Side-chain replacements in a nanobody against bacterial adenylate kinase

The site on bacterial adenylate kinase posed a mixed chemical problem: charged side chains, exposed backbone and nonpolar patches lay close together, and a binder had to compensate for the water it displaced from each. All structures and binding effects here were computational predictions, with no experimental measurements.

Target: MATQLILLGAPGSGKGTQAARLVSEMGYNHISTGDLLRNEIAKGSELGQKVQGIMTRGELVDDATVLELLNANCDLSSGSYIFDGFPRNIDQAKSLDEVVIKNANHTALYFDIDLDVLAQRLVNRRTCGDCGEIYNLISKTPKTEGVCDKCQGTNLNQRKDDNEESVKTRLGVFKSTIEPVLEYYESKGALKRVNASAPSEEVFKEVKNTVK

Starting nanobody, the first baseline: QVQLVESGGGLVQAGGSLRLSCAVSGRTDGTRELGWFRQAPGKEREFVAGIMTISGSTYVADSAKGRFTISRDNAKNSVYLQMDSLKPEDTALYYCAAIEEYDDYDLPKASDVDYWGQGTQVTVSS

Here is the predicted structure of the unmutated complex.
């Protein structure tokens, strides 16, 4: 019986990197909301046409549609799946259990990182607008203030959403939304926390030990 | 850490075709999606097409559906945008983009992009 994985983590926690390695090295099937929606659109189905219209308008597809697609596209009796991007809140977590997971073995992997540390990383991140080289004003500063080491350009830009107020809002929403989800999986004995502050290779070793 | 270099733009008559290329280098293991945005004069950058890096799932914007195709060659570390049946309204600067995270219930926005290429001009004459 393969253990199904549910990936939980803040933006910038390294979750995506670990997901890619689980697919390539451990044979998991990655299931994201985006994949389900795009595959349905590509089929040209009536549902796919509806979904494309919703997404083109910048609206969100409802959870019932996502659950229907998950249930139709996963064979948990024969495959090992990574659910990424769903659930994002407690209602979605309960629905995933009821509709898709049911009695299958599963583990929720939480990529645990101090959110204050993550906030500092994002707020202090700078990208050279000329060559794309990334700096951090605390941990990886250019040799000359305001000047890119690689191309000598002077356009070291902060991402629009990396300002202190935006980062604080995004991580606050994440924290308030994810805590009930973590409590839910912990109460089921299905939660595993992985130290996402460690180097990527050490994180993967911990992930591998968790999944067998 | 990701670097993107576009090529393949140019001048073409309406109804013609172009193939844009984006050479991708650097550390891409954290990239969720690679894709193309475009910016017409006086307009904001808009999402044109994308490919999910893990699954290979693709999307093409409704305005280009049936005319544009996105593909990826992992061996060459390249992303391509095949543009057929070009129209004057396709005239824009086309940017290759790499996105680490976004809410994939929706399409990527320019504000979601972590790395941009320099852009390649596509001009479609009537």
């Amino acid at each position: 019986m393969a253990t199904q994985l549910i990936l939980l983590g803040a933006p910038g926690s390294g979750k995506g990197t670990q997901a890619a390695r689980l697919v390539s090295e451990m044979g998991y099937n990655h299931i994201s909301t985006g994949d389900l929606l795009r595959n349905e659109i590509a089929k040209g189905s009536e549902l796919g046409q509806k979904v494309q219209g919703i997404m083109t308008r910048g609206e969100l597809v409802d959870d019932a549609t996502v659950l229907e697609l998950l249930n139709a596209n996963c064979d948990l009796s024969s495959g090992s799946y990574i659910f990424d991007g769903f659930p994002r809140n407690i209602d979605q977590a309960k629905s995933l259990d009821e509709v898709v997971i049911k009695n299958a073995n599963h583990t929720a992997l939480y990529f645990d990182i101090d959110l204050d540390v993550l906030a500092q990383r994002l707020v202090n991140r700078r990208t050279c607008g000329d060559c794309g080289e990334i700096y951090n004003l605390i941990s990886k500063t250019p040799k000359t203030e305001g000047v890119c080491d690689k191309c000598q350009g002077t356009n070291l830009n902060q991402r629009k959403d990396d300002n202190e107020e935006s980062v604080k809002t995004r991580l606050g929403v994440f924290k308030s939304t994810i805590e009930p989800v973590l409590e839910y999986y912990e109460s089921k004995g299905a939660l595993k926390r992985v130290n996402a502050s460690a180097p990527s290779e050490e994180v993967f070793k911990e992930v591998k030990n968790t999944v067998k | 850490q990701v670097q993107l270099v576009e090529s393949g733009g140019g001048l073409v008559q309406a109804g013609g075709s172009l193939r844009l290329s984006c050479a991708v280098s650097g550390r891409t293991d954290g990239t969720r999606e690679l894709g193309w945005f475009r910016q017409a004069p006086g307009k904001e950058r808009e999402f044109v097409a994308g490919i999910m890096t893990i699954s290979g799932s693709t999307y093409v914007a409704d305005s280009a559906k049936g005319r544009f195709t996105i593909s990826r060659d992992n061996a060459k570390n390249s992303v391509y945008l095949q543009m057929d049946s070009l129209k004057p309204e396709d005239t824009a600067l086309y940017y290759c983009a790499a996105i680490e995270e976004y809410d994939d219930y929706d399409l990527p926005k320019a504000s979601d992009v972590d790395y941009w290429g320099q852009g390649t001009q596509v001009t479609v004459s009537s």

Each candidate was built on and compared with the baseline, the best design up to that point. Replacements always refer to the binder, and both chains were numbered sequentially, without an antibody numbering scheme.

Candidate 1. E33M + Y115R. In CDR1, E33 had formed a salt bridge with target R38; in CDR3, Y115 had rested against target I134. With this pair, predicted binding weakened sharply. No reliable complex emerged. Losing a charge pair and putting a cation beside a nonpolar side chain were both plausible costs, but could not be separated.

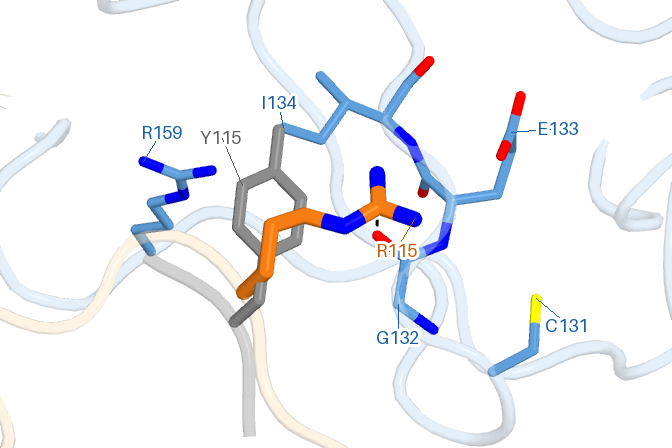
Y115R near target E133, I134 and R159, with the old side chain gray, the new one orange and target residues blue. Only one of the repeated predictions is pictured each time, with dashes for its possible hydrogen bonds; the text counts only contacts that most of the models share.

Candidate 2. G30S + I54L + Y59W. G30 had grazed target T17. In CDR2, I54 had nestled against target A19, A20, V23 and H30, while Y59 lay against target R38, I41 and Q52, hydrogen-bonding to the last. The variant was predicted to reduce affinity greatly. Its placement was uncertain. Leucine's different branching or tryptophan's larger ring may have fitted poorly despite their chemical similarity to the originals.

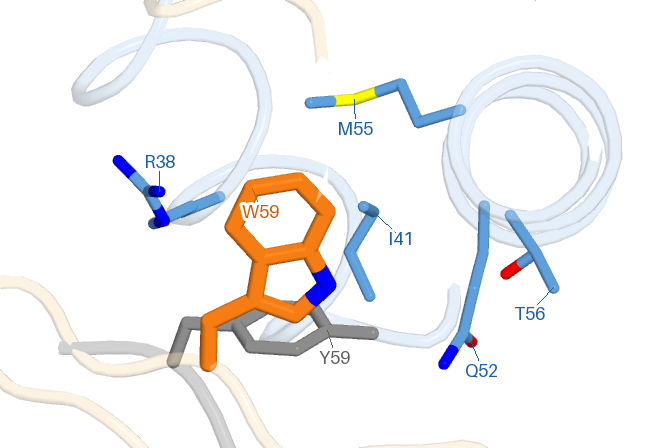
Y59W beside target R38, I41 and Q52.

Candidate 3. R32L + D106A. R32 in CDR1 had paired with target D84, and D106 in CDR3 had only skimmed target M55 and the G58–L60 loop. The computed binding call was a large loss. The model settled on no trustworthy arrangement, and the old contacts did not establish which replacement was responsible.

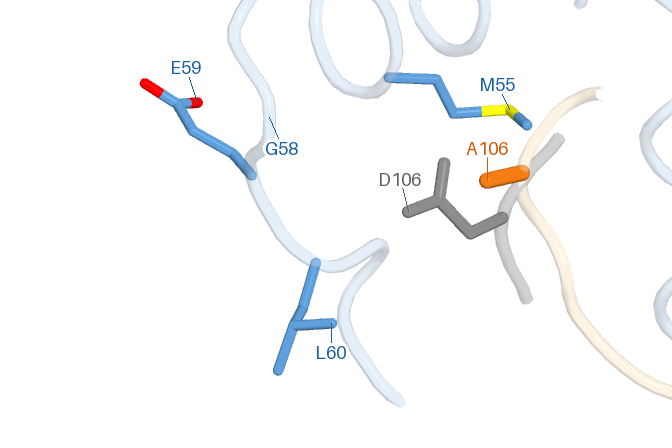
D106A beside target M55, G58, E59 and L60.

Candidate 4. I54E + S111R. I54 had covered the target patch around A20 and V23; S111 in CDR3 had brushed target D161. Predicted affinity went down steeply. There was no dependable pose to inspect. Burying a carboxylate on a largely nonpolar patch was a likely penalty, although S111R could have contributed.

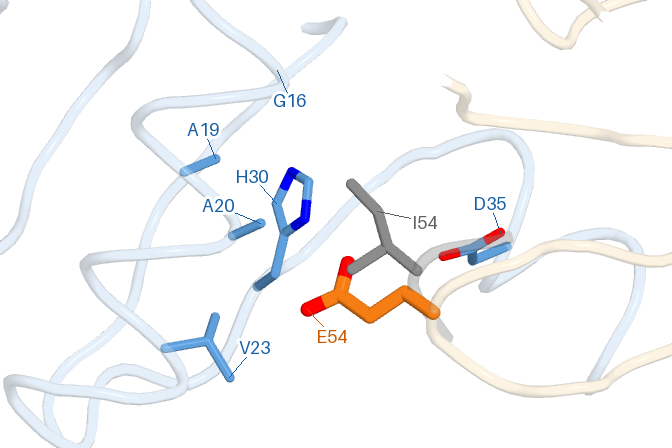
I54E beside target A19, A20, V23 and H30.

Candidate 5. E100W + Y105I. Both lay in CDR3. E100 had scarcely reached target R125, whereas Y105 had fitted among target T33, V61, V66, F86 and R88 and hydrogen-bonded to target D63. The expected effect on affinity was strongly detrimental. The complex could not be placed with confidence. Isoleucine probably lacked the reach and polar tip for this pocket, and tryptophan added bulk of unknown consequence.

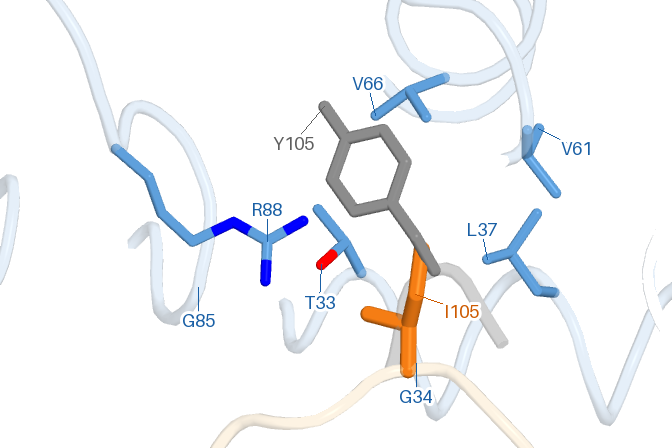
Y105I among target T33, V61, V66 and R88.

Candidate 6. I54M + T58W + Y105V. I54 and Y105 had occupied their separate target patches, and T58 in CDR2 had marginal contact with target R38. In this variant, the modelled interaction was severely weakened. Again no credible pose resulted. Valine may have underfilled the tyrosine's pocket, though the CDR2 replacements confounded that reading.

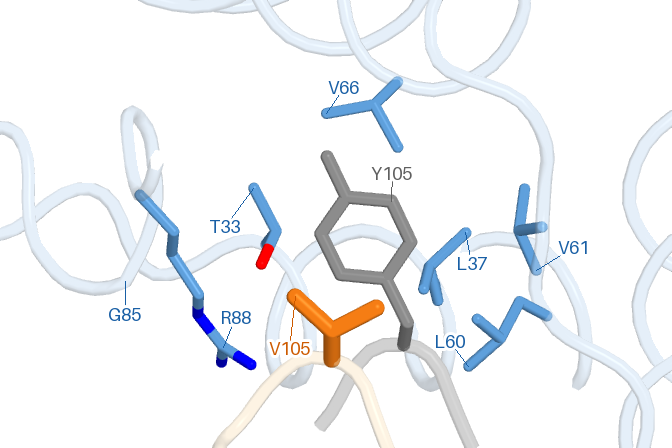
Y105V among target T33, L60, V66 and R88.

Candidate 7. S57T + D106L. S57 in CDR2 had hydrogen-bonded to target D35 and N39; D106 had sat loosely by the target's G58–L60 loop. With these replacements, predicted binding improved. T57 kept the D35 bond, gave up N39 and leaned on target R38. L106 settled against target G58 and L60, and the backbones of binder L106 and D104 hydrogen-bonded to R38, while binder E33 lost its salt bridge there. Leucine plausibly suited this loop better than an acid near target E59, though threonine may have shared the credit. This became the baseline.

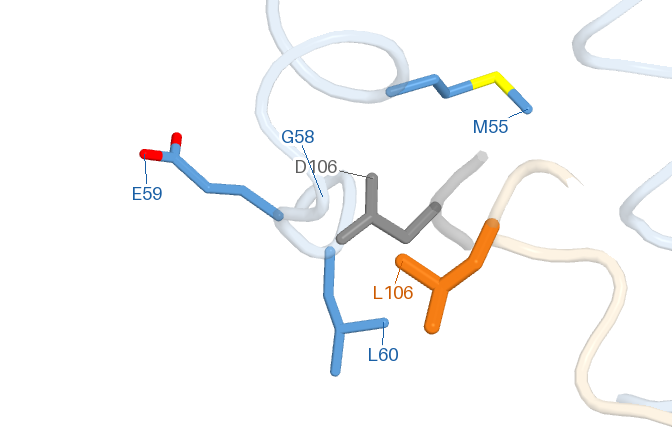
D106L beside target M55, G58, E59 and L60.

Candidate 8. G30S + E101Q + Y105R. G30 had grazed target T17. E101 in CDR3 had touched target P11 and hydrogen-bonded to the backbone of target G12, K15 and G16; Y105 had contacted target T33, L60, V66 and R88. The variant was predicted to be roughly affinity-neutral. S30 remained peripheral and Q101 kept only P11. R105 lay along target T33, L37 and L60 and formed a salt bridge with target D63, albeit near the like-charged R88. Its long stem and polar end apparently stood in for tyrosine. The baseline was retained.

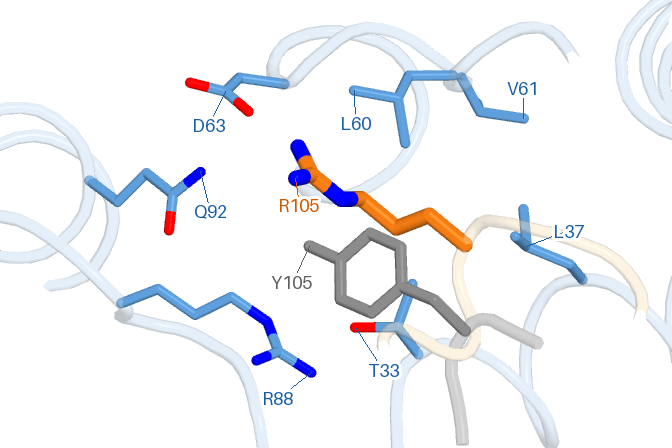
Y105R among target T33, L37, L60, D63 and R88.

Candidate 9. R32Y + T58N + D103E. R32 had paired with target D84, T58 had brushed target R38, and D103 in CDR3 had formed a salt bridge with target R88. The predicted binding call was a heavy loss. No reliable geometry was obtained. Glutamate's extra methylene might have misplaced the charge facing R88, but it was not tested alone.

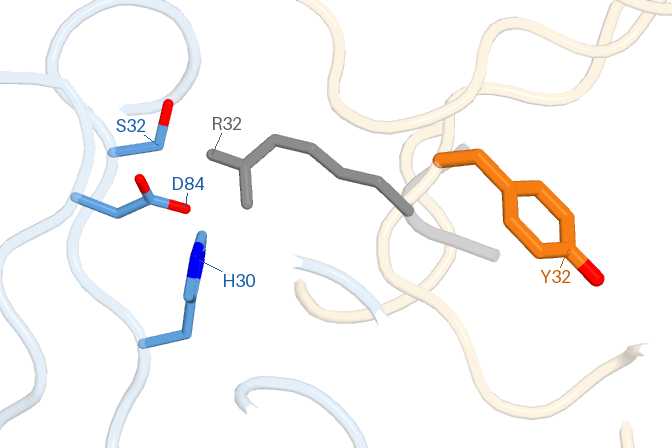
R32Y near target H30, S32 and D84.

Candidate 10. T31I + R32Q + D114Y. T31 in CDR1 had no consistent partner, R32 had its bridge to target D84, and D114 in CDR3 only grazed target I134 in this baseline. Predicted affinity went up. Neither I31 nor Q32 held a lasting contact, so the D84 bridge was dispensable here. Y114 lay against target I134 and R159, and binder V60 gained a backbone hydrogen bond to target Q52. The added packing may have helped, as might a change in CDR1 shape. All three replacements entered the baseline.

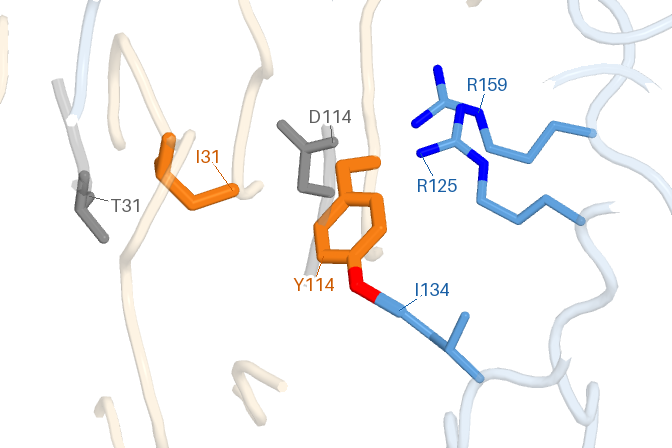
D114Y and T31I, shown with target R125, I134 and R159.

Candidate 11. Y59G + Y105V. Y59 had engaged target R38, I41 and Q52; Y105 had engaged target T33, L60, V66 and R88, with a hydrogen bond to target D63. The computed effect on affinity was highly detrimental. G59 merely skimmed target R38 and V105 target L37, while binder D104 lost its hydrogen bond to the target G34 backbone. Removing both rings probably left two gaps in the interface.

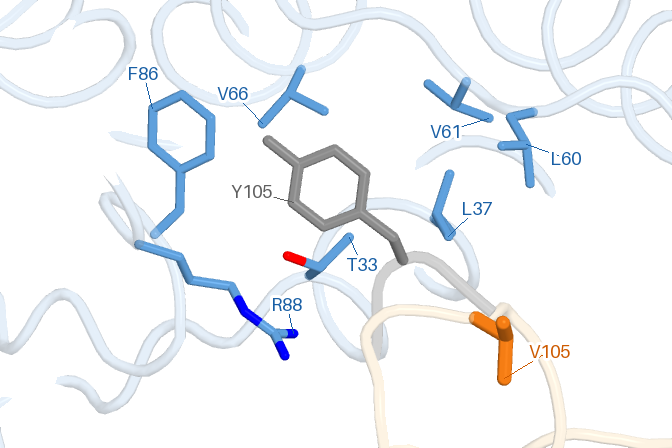
Y105V among target T33, L37, L60, V66 and R88.

Candidate 12. T58R + E101K + S111D. T58 had brushed target R38, E101 now had a salt bridge with target K15, and S111 had lightly touched target R159 and D161. In this variant, the predicted interaction was weakened. R58 stayed marginal, D111 rested on target K160, and K101 put a positive charge close to K15. That repulsion was the likeliest cost, outweighing small packing gains elsewhere.

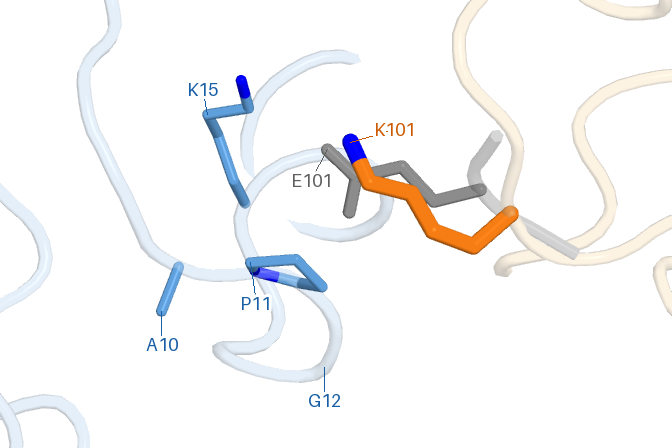
E101K beside target P11, G12 and K15.

Candidate 13. S111Q + V113A + Y114D. In CDR3, S111 had been peripheral, the V113 backbone had hydrogen-bonded to target R159, and Y114 had lain on target I134 and R159. With this set, modelled binding improved. Q111 and A113 made only glancing contacts, but the restored D114 formed salt bridges with target R125 and R159. Binder E101 traded its K15 bridge for contacts with target P11 and the G12 backbone. The altered neighbors may have let aspartate reach both arginines, which it had not done before. This became the baseline.

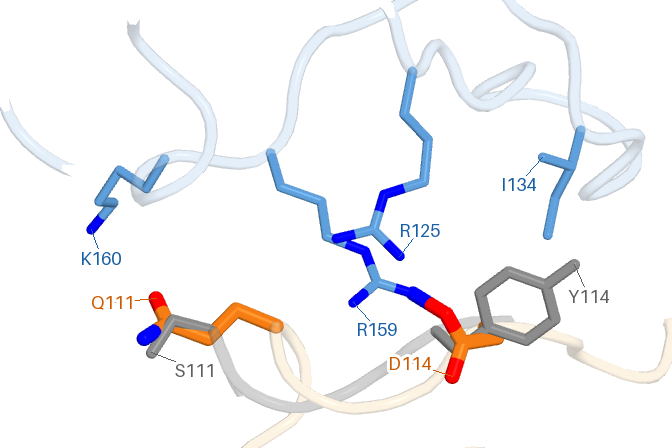
Y114D and S111Q near target R125, I134, R159 and K160.

Candidate 14. T57S + L106K. T57 had contacted target D35 and R38; L106 had covered target G58 and L60, with its backbone bonded to R38. The variant was predicted to be strongly affinity-reducing. S57 recovered the bond to target N39, but K106 retained only G58. Both backbone bonds from binder positions 104 and 106 to R38 disappeared, and binder E33 paired with it again. This largely undid candidate 7, suggesting that the nonpolar packing helped position CDR3.

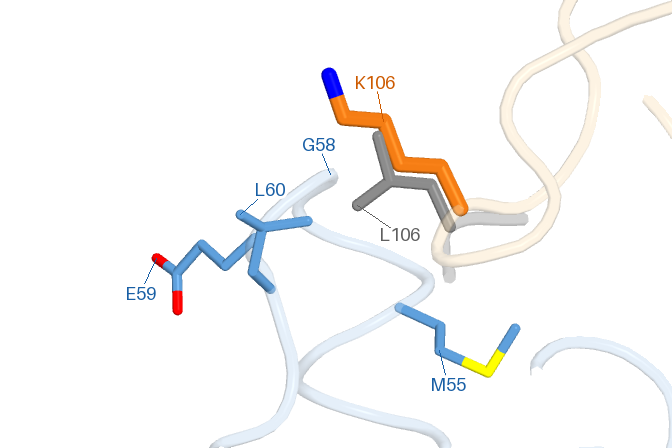
L106K beside target M55, G58, E59 and L60.

Candidate 15. D103Y + P108Y + D114W. D103 had paired with target R88 and D114 with target R125 and R159; P108 in CDR3 had barely reached target R38. The expected binding call was a major loss. No convincing complex formed in the model. The aromatics removed both sets of salt bridges, and replacing proline may also have loosened the loop.

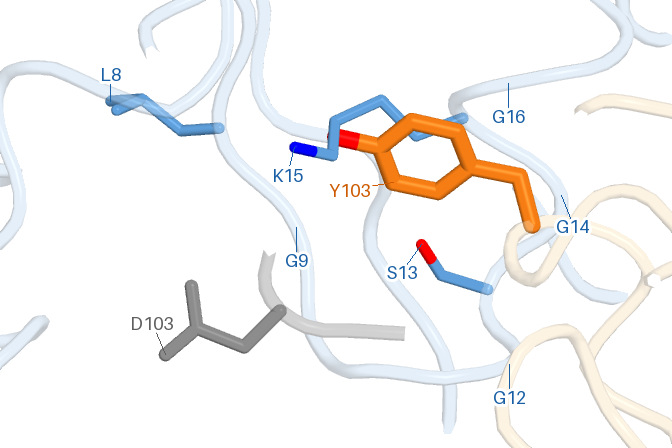
D103Y, overlaid on the baseline's pose, with target G12, S13, G14 and K15.

Candidate 16. Y59Q + E101L + L107V. Y59 had contacted target R38, I41 and Q52, E101 target P11 and the G12 backbone, and L107 in CDR3 target M55. Predicted affinity went down markedly. The binding arrangement was unresolved. Smaller side chains at 59 and 107 probably reduced packing, while leucine offered no polar group to the target's phosphate-binding loop.

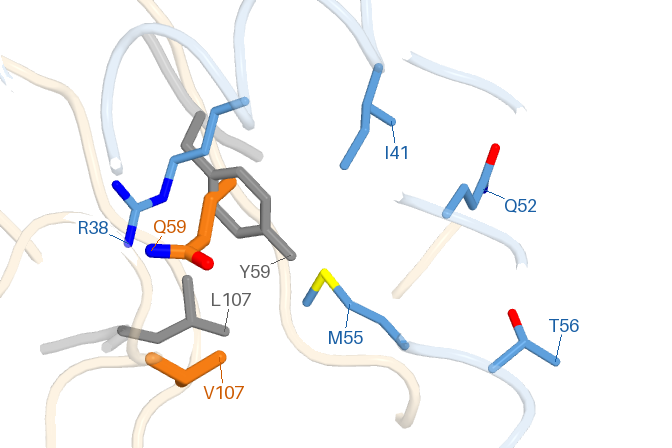
Y59Q and L107V near target R38, I41, Q52 and M55.

Candidate 13 was the best design overall, carrying T31I + R32Q + S57T + D106L + S111Q + V113A. Its interface was confidently modelled and its predicted binding far exceeded that of the start.

Final nanobody: QVQLVESGGGLVQAGGSLRLSCAVSGRTDGIQELGWFRQAPGKEREFVAGIMTISGTTYVADSAKGRFTISRDNAKNSVYLQMDSLKPEDTALYYCAAIEEYDDYLLPKAQDADYWGQGTQVTVSS

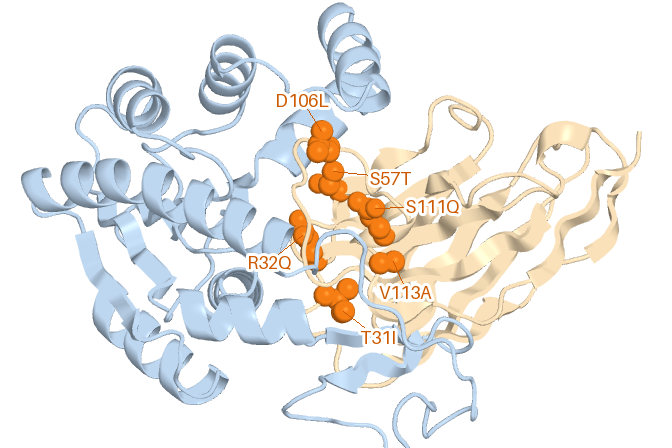
The final complex, with the target pale blue, the binder pale orange and side chains differing from the start as orange spheres.

The predictions favored an interface carried by CDR2 and CDR3, although no replacement was tested alone. In CDR2, they favored I54 on the target's A19–A20–V23 patch, small hydroxyl side chains at 55 and 57 for target D35, and Y59 against target R38, I41 and Q52. In CDR3, they favored leucines at 106 and 107 for target L60 and M55, and a long, polar-tipped side chain at 105, where tyrosine was kept and arginine appeared tolerable.

Acidic binder residues suited the polar parts: E101 at the target's P11–G12 loop, D103 at target R88, D104 at target S32–G34, and D114 between target R125 and R159. Target R38 drew hydrogen bonds from binder Y102 and the CDR3 backbone, and the CDR1 salt bridges were expendable. Candidates fared worse in the predictions when they carried short aliphatic side chains at 105, substitutes for I54 or Y59, a cation facing target K15, or lysine in place of L106.